# Substitutions in a minibinder against an SRPBCC family protein

The target is an SRPBCC family protein from Leotiomycetes.

Target sequence: MTANTQIEIEASPEEVKNVFFDFPNWREIKNDMIKTVARLPGHAEGPIQKGEKLAVNFRGVNSQVTVLENSPSEFKWRGDTLYVMSGEHSFRFEPSKTTPGGTTFYNSEEPFRLSILVMKLLPATTMFNQFCKDFKARVESVKQEGTKF

Starting binder sequence: DKERIEQHIEAIKYAINIVIDKANELIKQSEKSGNYEKASLLKRVYAKTMKVVARLKRAMKNPKNRAKVFLEIVKSLGIIIKELAATIAKFQ

Predicted structure:
């Protein structure tokens, strides 16, 4: 089973990604599924690289994930904590084909092992859509502040 | 080590809480609708889950073979989650 959600954001992929990677302010998204994301102490300077570990708070549970991809269009990580919090989470930032100057933001998860069954007990699509909505609102709020007179 | 052990405990609690919350929700719904067969099966799921909680509490106090005990707990949760999912499917 996979969860796949998307939303149109009225900001360029660059603007969307600037907000996404501003991890110190991630809590301003005010989302209950992914509450915080942080690079670990002692991380290398510069962009997040494949293989780097991140601290992620999922639904109030602190976990650690490994970055699998950080390309212009996709950020993906893998978690594997005792089979019950295991899967690959992908965020994609595509230039929108329907929103001029905008981004189609994709939020998806492929769970592994026991997490497949655990996700069936959750309203996964609702939770993933809510993240998309909260993130969209955050991105558009930041953009509006930057364009105020 | 210590950080990894804490992560394992939190992950097990995460799965336990999801099962407990879902079982309690469905027990309430089943009793309100008079579906006492479904409620009875869900109460068994809840009782089995509470045994897993007790086992986790003991493992948190006893470091001997802790990693193996955590994996056994995960296996028990898998069986419980399959039973819960089967009960949900049976009465949809």
């Amino acid at each position: 089973m996979t969860a796949n959600t998307q939303i149109e954001i009225e900001a360029s992929p660059e603007e969307v990604k600037n907000v996404f990677f501003d991890f110190p302010n991630w809590r301003e998204i005010k989302n209950d599924m992914i509450k915080t994301v942080a690079r670990l102490p002692g991380h290398a300077e510069g962009p997040i690289q494949k293989g780097e570990k991140l601290a992620v708070n999922f639904r109030g549970v602190n976990s650690q994930v490994t970055v699998l991809e950080n390309s212009p269009s996709e950020f993906k990580w893998r978690g594997d904590t005792l089979y019950v919090m295991s899967g690959e989470h992908s965020f994609r930032f595509e230039p929108s084909k329907t929103t001029p100057g905008g981004t189609t933001f994709y939020n998806s998860e492929e769970p592994f092992r026991l997490s497949i069954l655990v996700m069936k007990l959750l309203p996964a699509t609702t939770m993933f859509n809510q993240f998309c909505k909260d993130f969209k609102a955050r991105v558009e709020s930041v953009k509006q502040e930057g364009t105020k007179f | 080590d210590k950080e990894r052990i804490e992560q394992h405990i939190e992950a097990i609690k995460y799965a336990i809480n999801i099962v407990i919350d879902k079982a309690n929700e469905l027990i309430k719904q089943s009793e309100k609708s008079g579906n006492y067969e479904k409620a009875s099966l869900l109460k068994r799921v809840y009782a089995k889950t509470m045994k897993v909680v007790a086992r986790l509490k003991r493992a948190m106090k006893n470091p001997k073979n802790r990693a193996k005990v955590f994996l056994e707990i995960v296996k028990s949760l898998g069986i419980i989650i399959k039973e819960l999912a089967a009960t949900i499917a049976k009465f949809q």

All structures and binding effects described here are computed predictions, and nothing has been measured.

Trial 1. The starting design is the first baseline, and it receives H8Y and Y14I in helix 1. Binder H8 rests against L82 in a target loop, while binder Y14 lies on target strand residues V61 and M85. Judged against the baseline, the variant's predicted hold on the target is far looser, so neither substitution is kept. No reliable bound arrangement emerges. Isoleucine may be unable to cover the surface that the broad tyrosine ring does, but its effect can't be separated from that of H8Y.

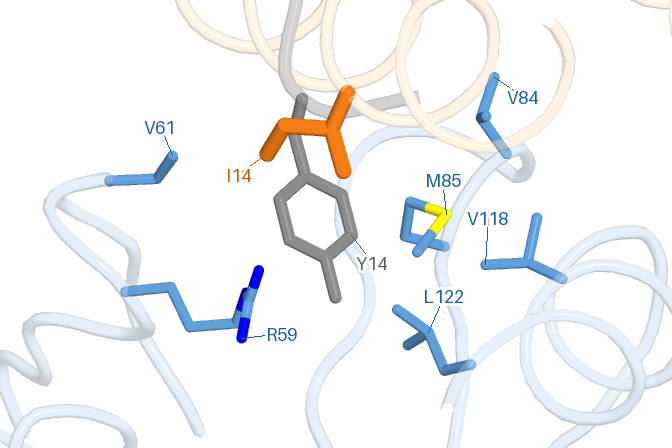
Y14I is shown with target R59, V61, V84, M85, V118 and L122, with the old side chain in gray, the new one in orange and target residues in blue. Each close-up shows one of several predicted models, with close polar atoms joined by dashes; the text goes by what most predictions agree on, which may be fewer bonds.

Trial 2. A15V and I18V sit about a turn apart on helix 1, where binder A15 touches target V84 and binder I18 meets target V118, L121 and L122. With both in place, predicted binding is stronger than for the baseline, and the pair is carried forward. Binder V15 now reaches target V118 as well as V84, while binder V18 keeps target L121 and L122. Binder L71 also settles against target L82. Adding bulk at one position and trimming it at the other plausibly fits this hydrophobic surface more evenly, though either change could account for the gain.

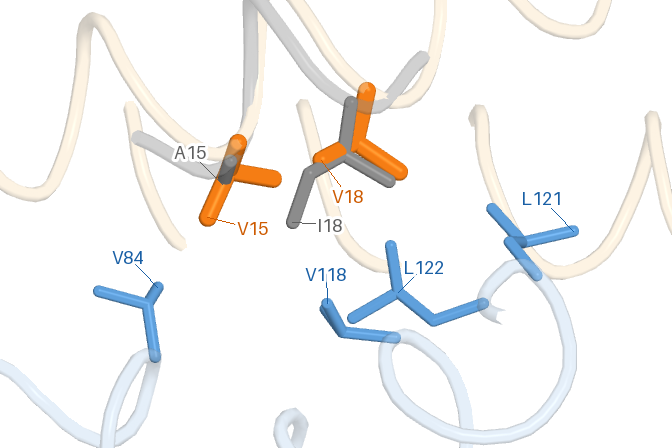
A15V and I18V are shown with target V84, V118, L121 and L122.

Trial 3. H8V changes the helix 1 histidine beside target L82, and L84I changes a helix 3 leucine that leans on target L121. Together they are expected to leave binding about as is, so the baseline stays. Binder V8 touches target T81 and L82, and binder I84 still meets target L121. Elsewhere, binder A11 and I12 pick up target V84 and binder V15 picks up target L114, but binder I12 and V74 let go of target L82. It looks as though hydrophobic contact is redistributed with little net benefit.

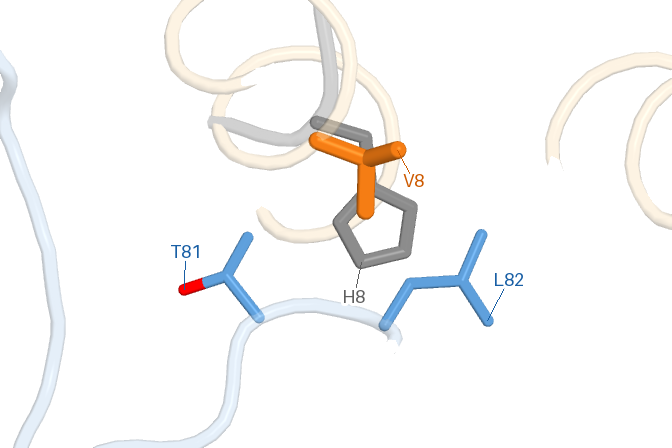
H8V is shown beside target T81 and L82.

Trial 4. Here L77Y is examined, at a helix 3 position that only grazes target L114. Predicted binding is greatly diminished by it, and leucine stays. The variant can't be placed on the target with confidence, so there are no new contacts to read. One possibility is that the position has no room for a rigid ring with a polar hydroxyl, whether against the target or between the binder's own helices.

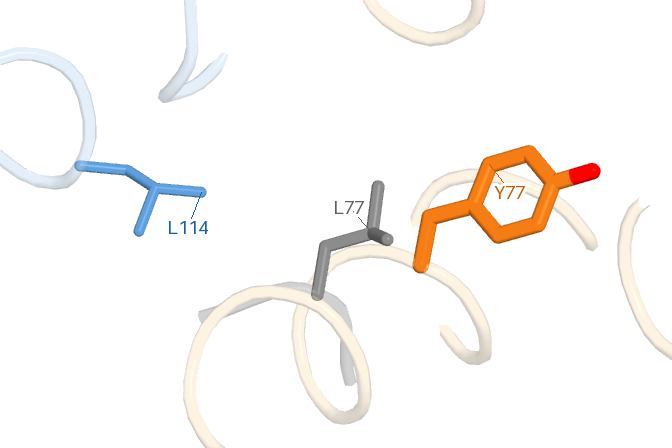
L77Y is shown beside target L114.

Trial 5. L71E puts a carboxylate on helix 3, where the leucine lies against target L82. The variant's modelled hold is neither firmer nor looser than the baseline's, and the substitution is not adopted. Binder E71 only brushes target L82, which also loses contact with binder I12 and V74. Meanwhile, binder H8 gains target T81 and binder A11 gains target V84. Those gains may offset the losses, or position 71 may be peripheral enough for a charge to stay solvated.

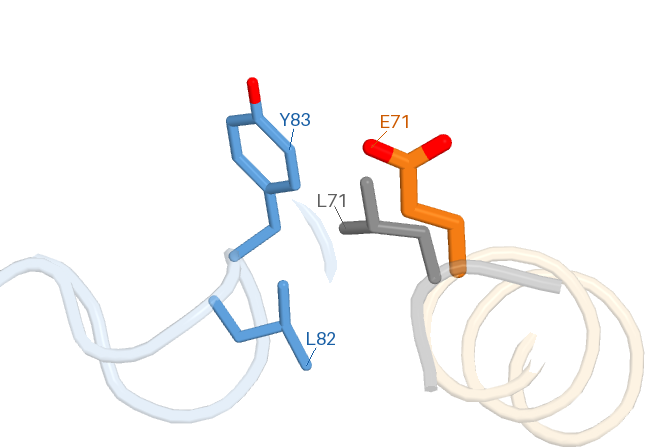
L71E is shown with target L82 and Y83.

Trial 6. H8F in helix 1 and F70V in helix 3 replace residues that both touch target L82. With these in place, computed binding is weaker than for the baseline, and both are dropped. The bound geometry is too uncertain to explain the loss. Valine is smaller than phenylalanine and less comfortable in a helix, so it may weaken the support under the target loop, but H8F could contribute too.

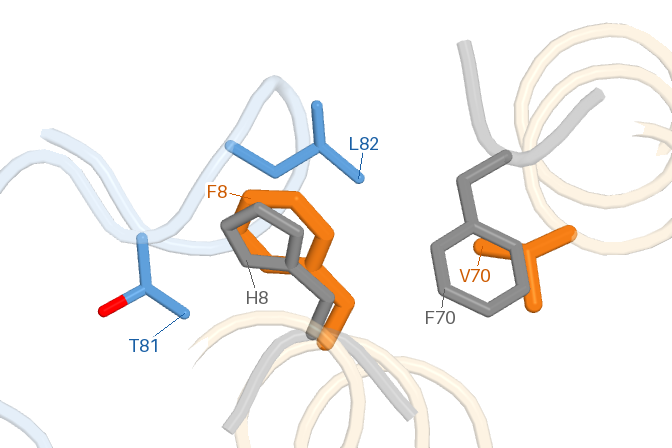
H8F and F70V are shown with target T81 and L82.

Trial 7. Y14D is now paired with F70V. In the baseline, binder Y14 hydrogen-bonds to target R59 and lies across target R59, V61 and M85, while binder F70 touches target L82. The pair is expected to weaken binding and is not kept. Binder D14 forms a salt bridge with target R59 and retains V61 but loses M85, and binder V70 hardly reaches target L82. Binder H8 gains target T81 and a hydrogen bond to the target L82 backbone, while binder I12 and I81 lose target L82 and L121, respectively. An exposed salt bridge probably can't repay the lost nonpolar contact, although the cost of each substitution is unknown.

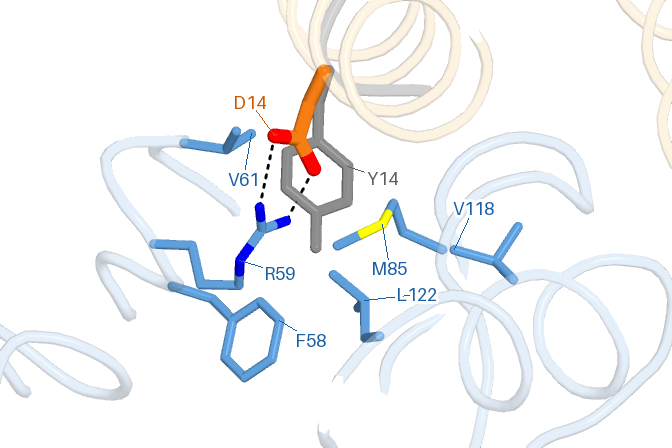
Y14D is shown with target F58, R59, V61, M85, V118 and L122.

Trial 8. This trial examines E10V and I12N in helix 1. Binder E10 hydrogen-bonds to the backbone of target N62, and binder I12 sits against target L82. Modelled binding is diminished, so the baseline is unchanged. Binder V10 touches target V61 but has no side-chain group for hydrogen bonding, and binder N12 finds no lasting partner. Binder V74 shifts from target L82 to Y83, and binder I81 loses target L121. Each substitution reverses the polarity of its position, and either mismatch could be responsible.

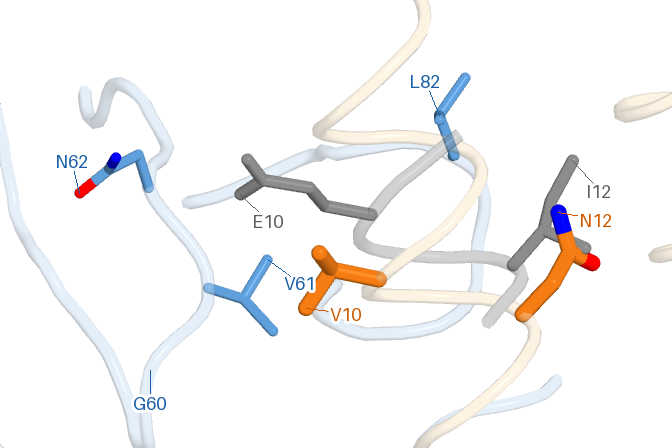
E10V and I12N are shown with target G60, V61, N62 and L82.

Trial 9. A85L enlarges a helix 3 alanine that makes no consistent contact with the target. Compared with the baseline, the variant's predicted hold is far firmer, and it becomes the new baseline. Binder L85 lies against K120 and L121 on the target helix. Binder A11 also gains target V84, while binder I12 loses target L82. This substitution comes alone, so the gain belongs to it. Leucine likely spans a gap that alanine leaves open, burying surface on target L121 and the aliphatic stem of K120.

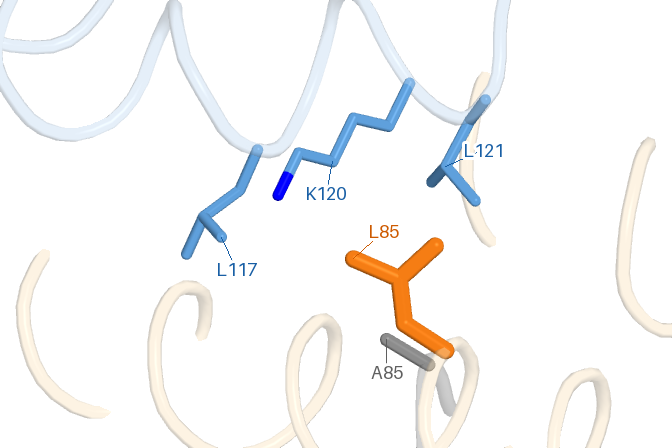
A85L is shown with target L117, K120 and L121.

Trial 10. H8W replaces the helix 1 histidine, now touching target T81 and L82, and I81M replaces a helix 3 isoleucine touching target L117 and L121. With both in place, predicted binding is stronger than for the baseline, and both are carried forward. Binder W8 rests on target L82, and binder M81 adds target V118 to the isoleucine's partners. Binder I12, V18 and L85 gain target L82, V118 and L117, respectively. In exchange, binder A11 loses target V84, binder F70 loses target L82, and binder Y14 gives up its hydrogen bond to target R59. Flexible methionine may follow the target helix more closely, and tryptophan may cover the loop leucine better, but neither is tested alone.

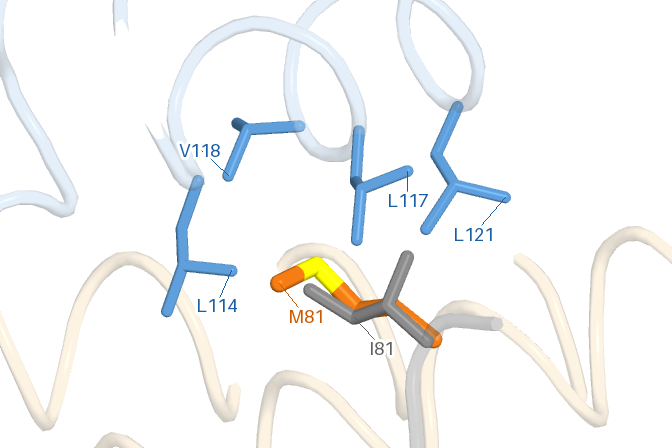
I81M is shown with target L114, L117, V118 and L121.

Trial 11. Q7N shortens a helix 1 glutamine that touches target N62, and Y14W enlarges the ring lying over target R59, V61, M85 and V118. They are expected to leave binding roughly unchanged, and the baseline stays. Binder N7 keeps target N62 and hydrogen-bonds to its backbone, while binder E10 loses its own bond there. Binder W14 gains target F58 and L122 but gives up V61, and binder A11 loses target M85. These trades seem to cancel, suggesting that position 14 accepts either large aromatic.

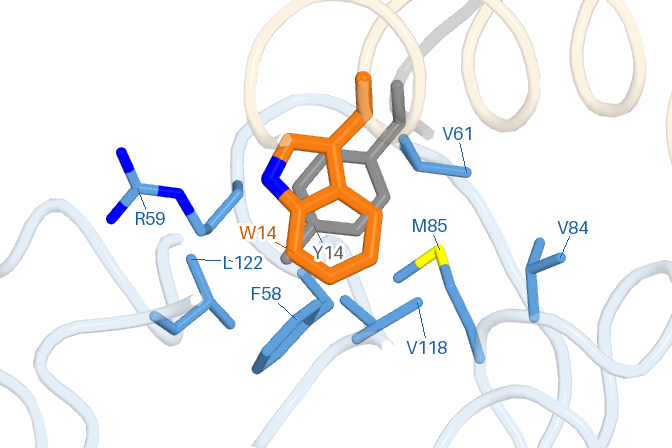
Y14W is shown with target F58, R59, V61, V84, M85, V118 and L122.

Trial 12. Next comes V74L, at a helix 3 valine nestled against target L82 and V84. Computed binding is diminished by it, and valine stays. Binder L74 keeps those partners and adds target L114, so the contacts alone don't explain the result. The longer side chain may crowd a site that valine already fills.

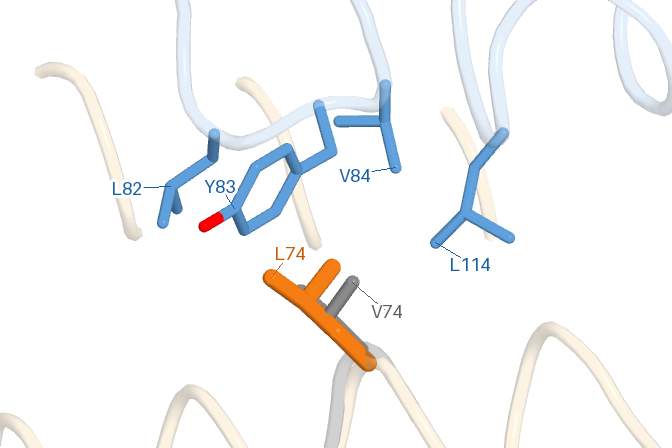
V74L is shown with target L82, Y83, V84 and L114.

Trial 13. E10H and K22L both remove a charge from helix 1. Binder E10 touches target V61 and hydrogen-bonds to the target N62 backbone, whereas binder K22 only skims target L121. Against the baseline, the variant's predicted hold is much looser, and it is set aside. No dependable complex is obtained. Histidine may fail to replace glutamate at the target backbone, or losing these charges may unsettle the binder itself, but both ideas are conjecture.

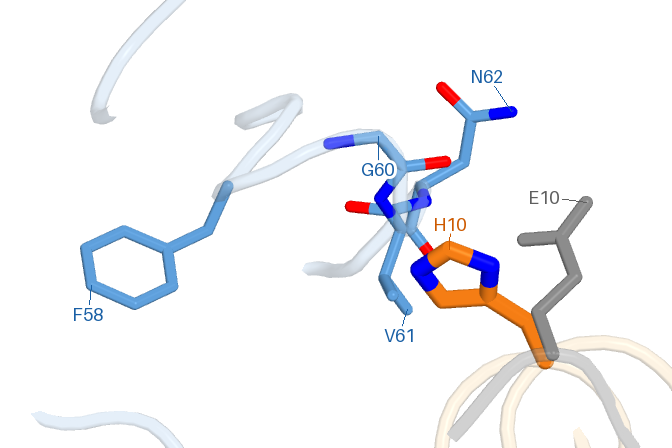
E10H, overlaid on the baseline's pose, is shown with target F58, G60, V61 and N62.

Trial 14. I12R changes the helix 1 residue beside target L82, and L85K changes the helix 3 residue against target L117, K120 and L121. With these in place, modelled binding is far weaker than for the baseline, and neither is kept. The binder's position on the target becomes uncertain. Burying a charge against leucines is costly, and binder K85 might also repel target K120, so either substitution could plausibly do the damage.

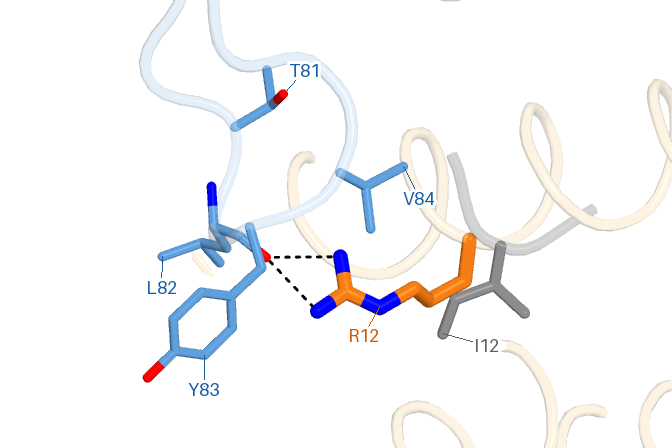
I12R is shown with target T81, L82, Y83 and V84.

Trial 15. A11V enlarges the helix 1 alanine facing target M85, and L71W enlarges the helix 3 leucine that now touches target Y83. The pair is expected to weaken binding, so the baseline stands. Binder V11 meets target T81 instead, and binder W71 meets target V84. Binder Q7 moves from target N62 to L82, binder M81 gains target L114, and binder I12 and V15 lose target L82 and V84, respectively. Such widespread changes suggest that extra bulk at one or both positions shifts the binder along the target.

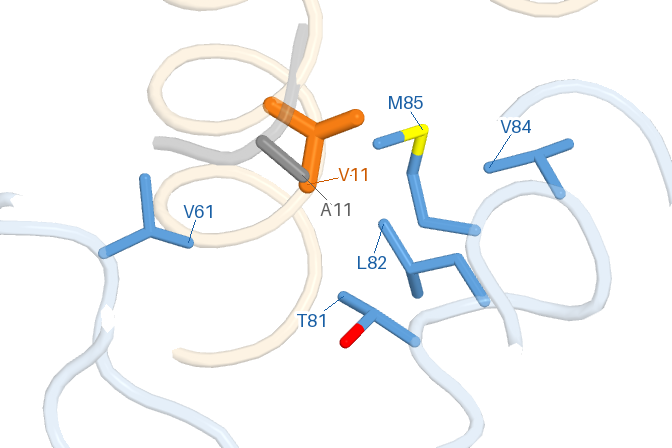
A11V is shown with target V61, T81, L82, V84 and M85.

Trial 16. Here V18W in helix 1 is examined with L84F in helix 3. Binder V18 fits against target V118, L121 and L122, and binder L84 also touches target L121. Predicted binding is sharply diminished, and both substitutions are discarded. There is no trustworthy bound model to inspect. Large rings converging on target L121 probably overfill the space, though one alone might be enough.

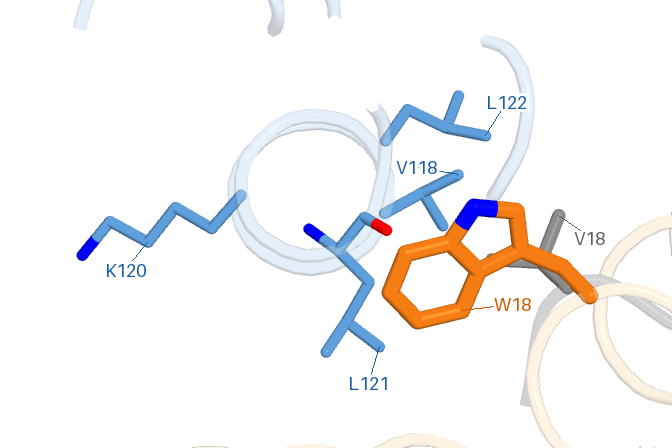
V18W, overlaid on the baseline's pose, is shown with target V118, K120, L121 and L122.

Trial 17. Q7R and E10D alter the early turns of helix 1. Binder Q7 touches target N62, while binder E10 touches target V61 and hydrogen-bonds to the N62 backbone. The variant's computed hold is about as firm as the baseline's, and the baseline is retained. Binder R7 lies against target S63, and the shorter binder D10 loses the hydrogen bond and scarcely reaches target V61. That bond may be dispensable, or the arginine may compensate for it.

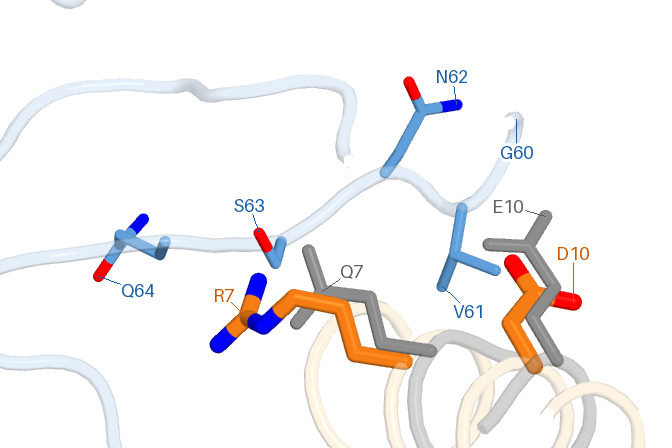
Q7R and E10D are shown with target G60, V61, N62, S63 and Q64.

The best design overall comes from trial 10 and carries H8W, A15V, I18V, I81M and A85L. It is predicted to bind far better than the starting design, with a confidently modelled interface.

Final binder sequence: DKERIEQWIEAIKYVINVVIDKANELIKQSEKSGNYEKASLLKRVYAKTMKVVARLKRAMKNPKNRAKVFLEIVKSLGIIMKELLATIAKFQ

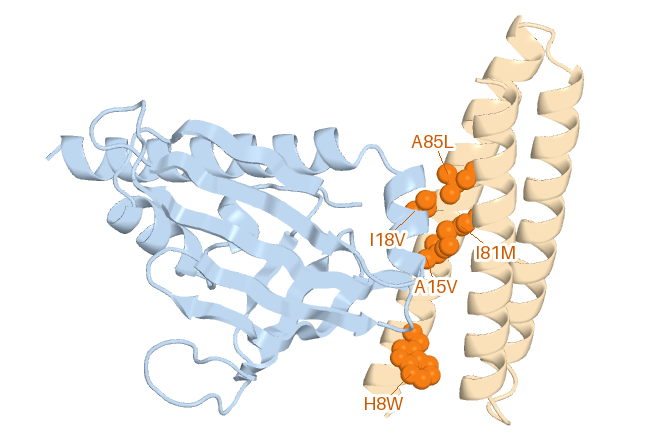
The final complex is shown with the target in pale blue, the binder in pale orange and the side chains that differ from the start as orange spheres.

For this target, the predictions favor a mostly hydrophobic face built from binder helices 1 and 3. Against target L117, V118, K120 and L121, they favor medium-sized nonpolar side chains: binder V15, V18, M81, L84 and L85. Leucine at 85 has the clearest support, since the other gains come in pairs. Around target L82, V84 and M85, the preferred binder residues are W8, a small A11, a nonpolar I12 and a compact V74. Binder position 14 does best with tyrosine or tryptophan over target R59 and M85. At the polar edge near target N62, binder position 7 tolerates different polar side chains, and an acid at position 10 appears safest.

The predictions disfavor tyrosine at binder position 77 and leucine at 74. On the less direct evidence of paired substitutions, they also argue against polar or charged residues at 12 and 85, loss of the rings at 14 and 70, and added bulk at 11 and 71 or at 18 and 84. They favor a larger side chain where it appears to close a gap, and often penalize one where the fit already looks snug.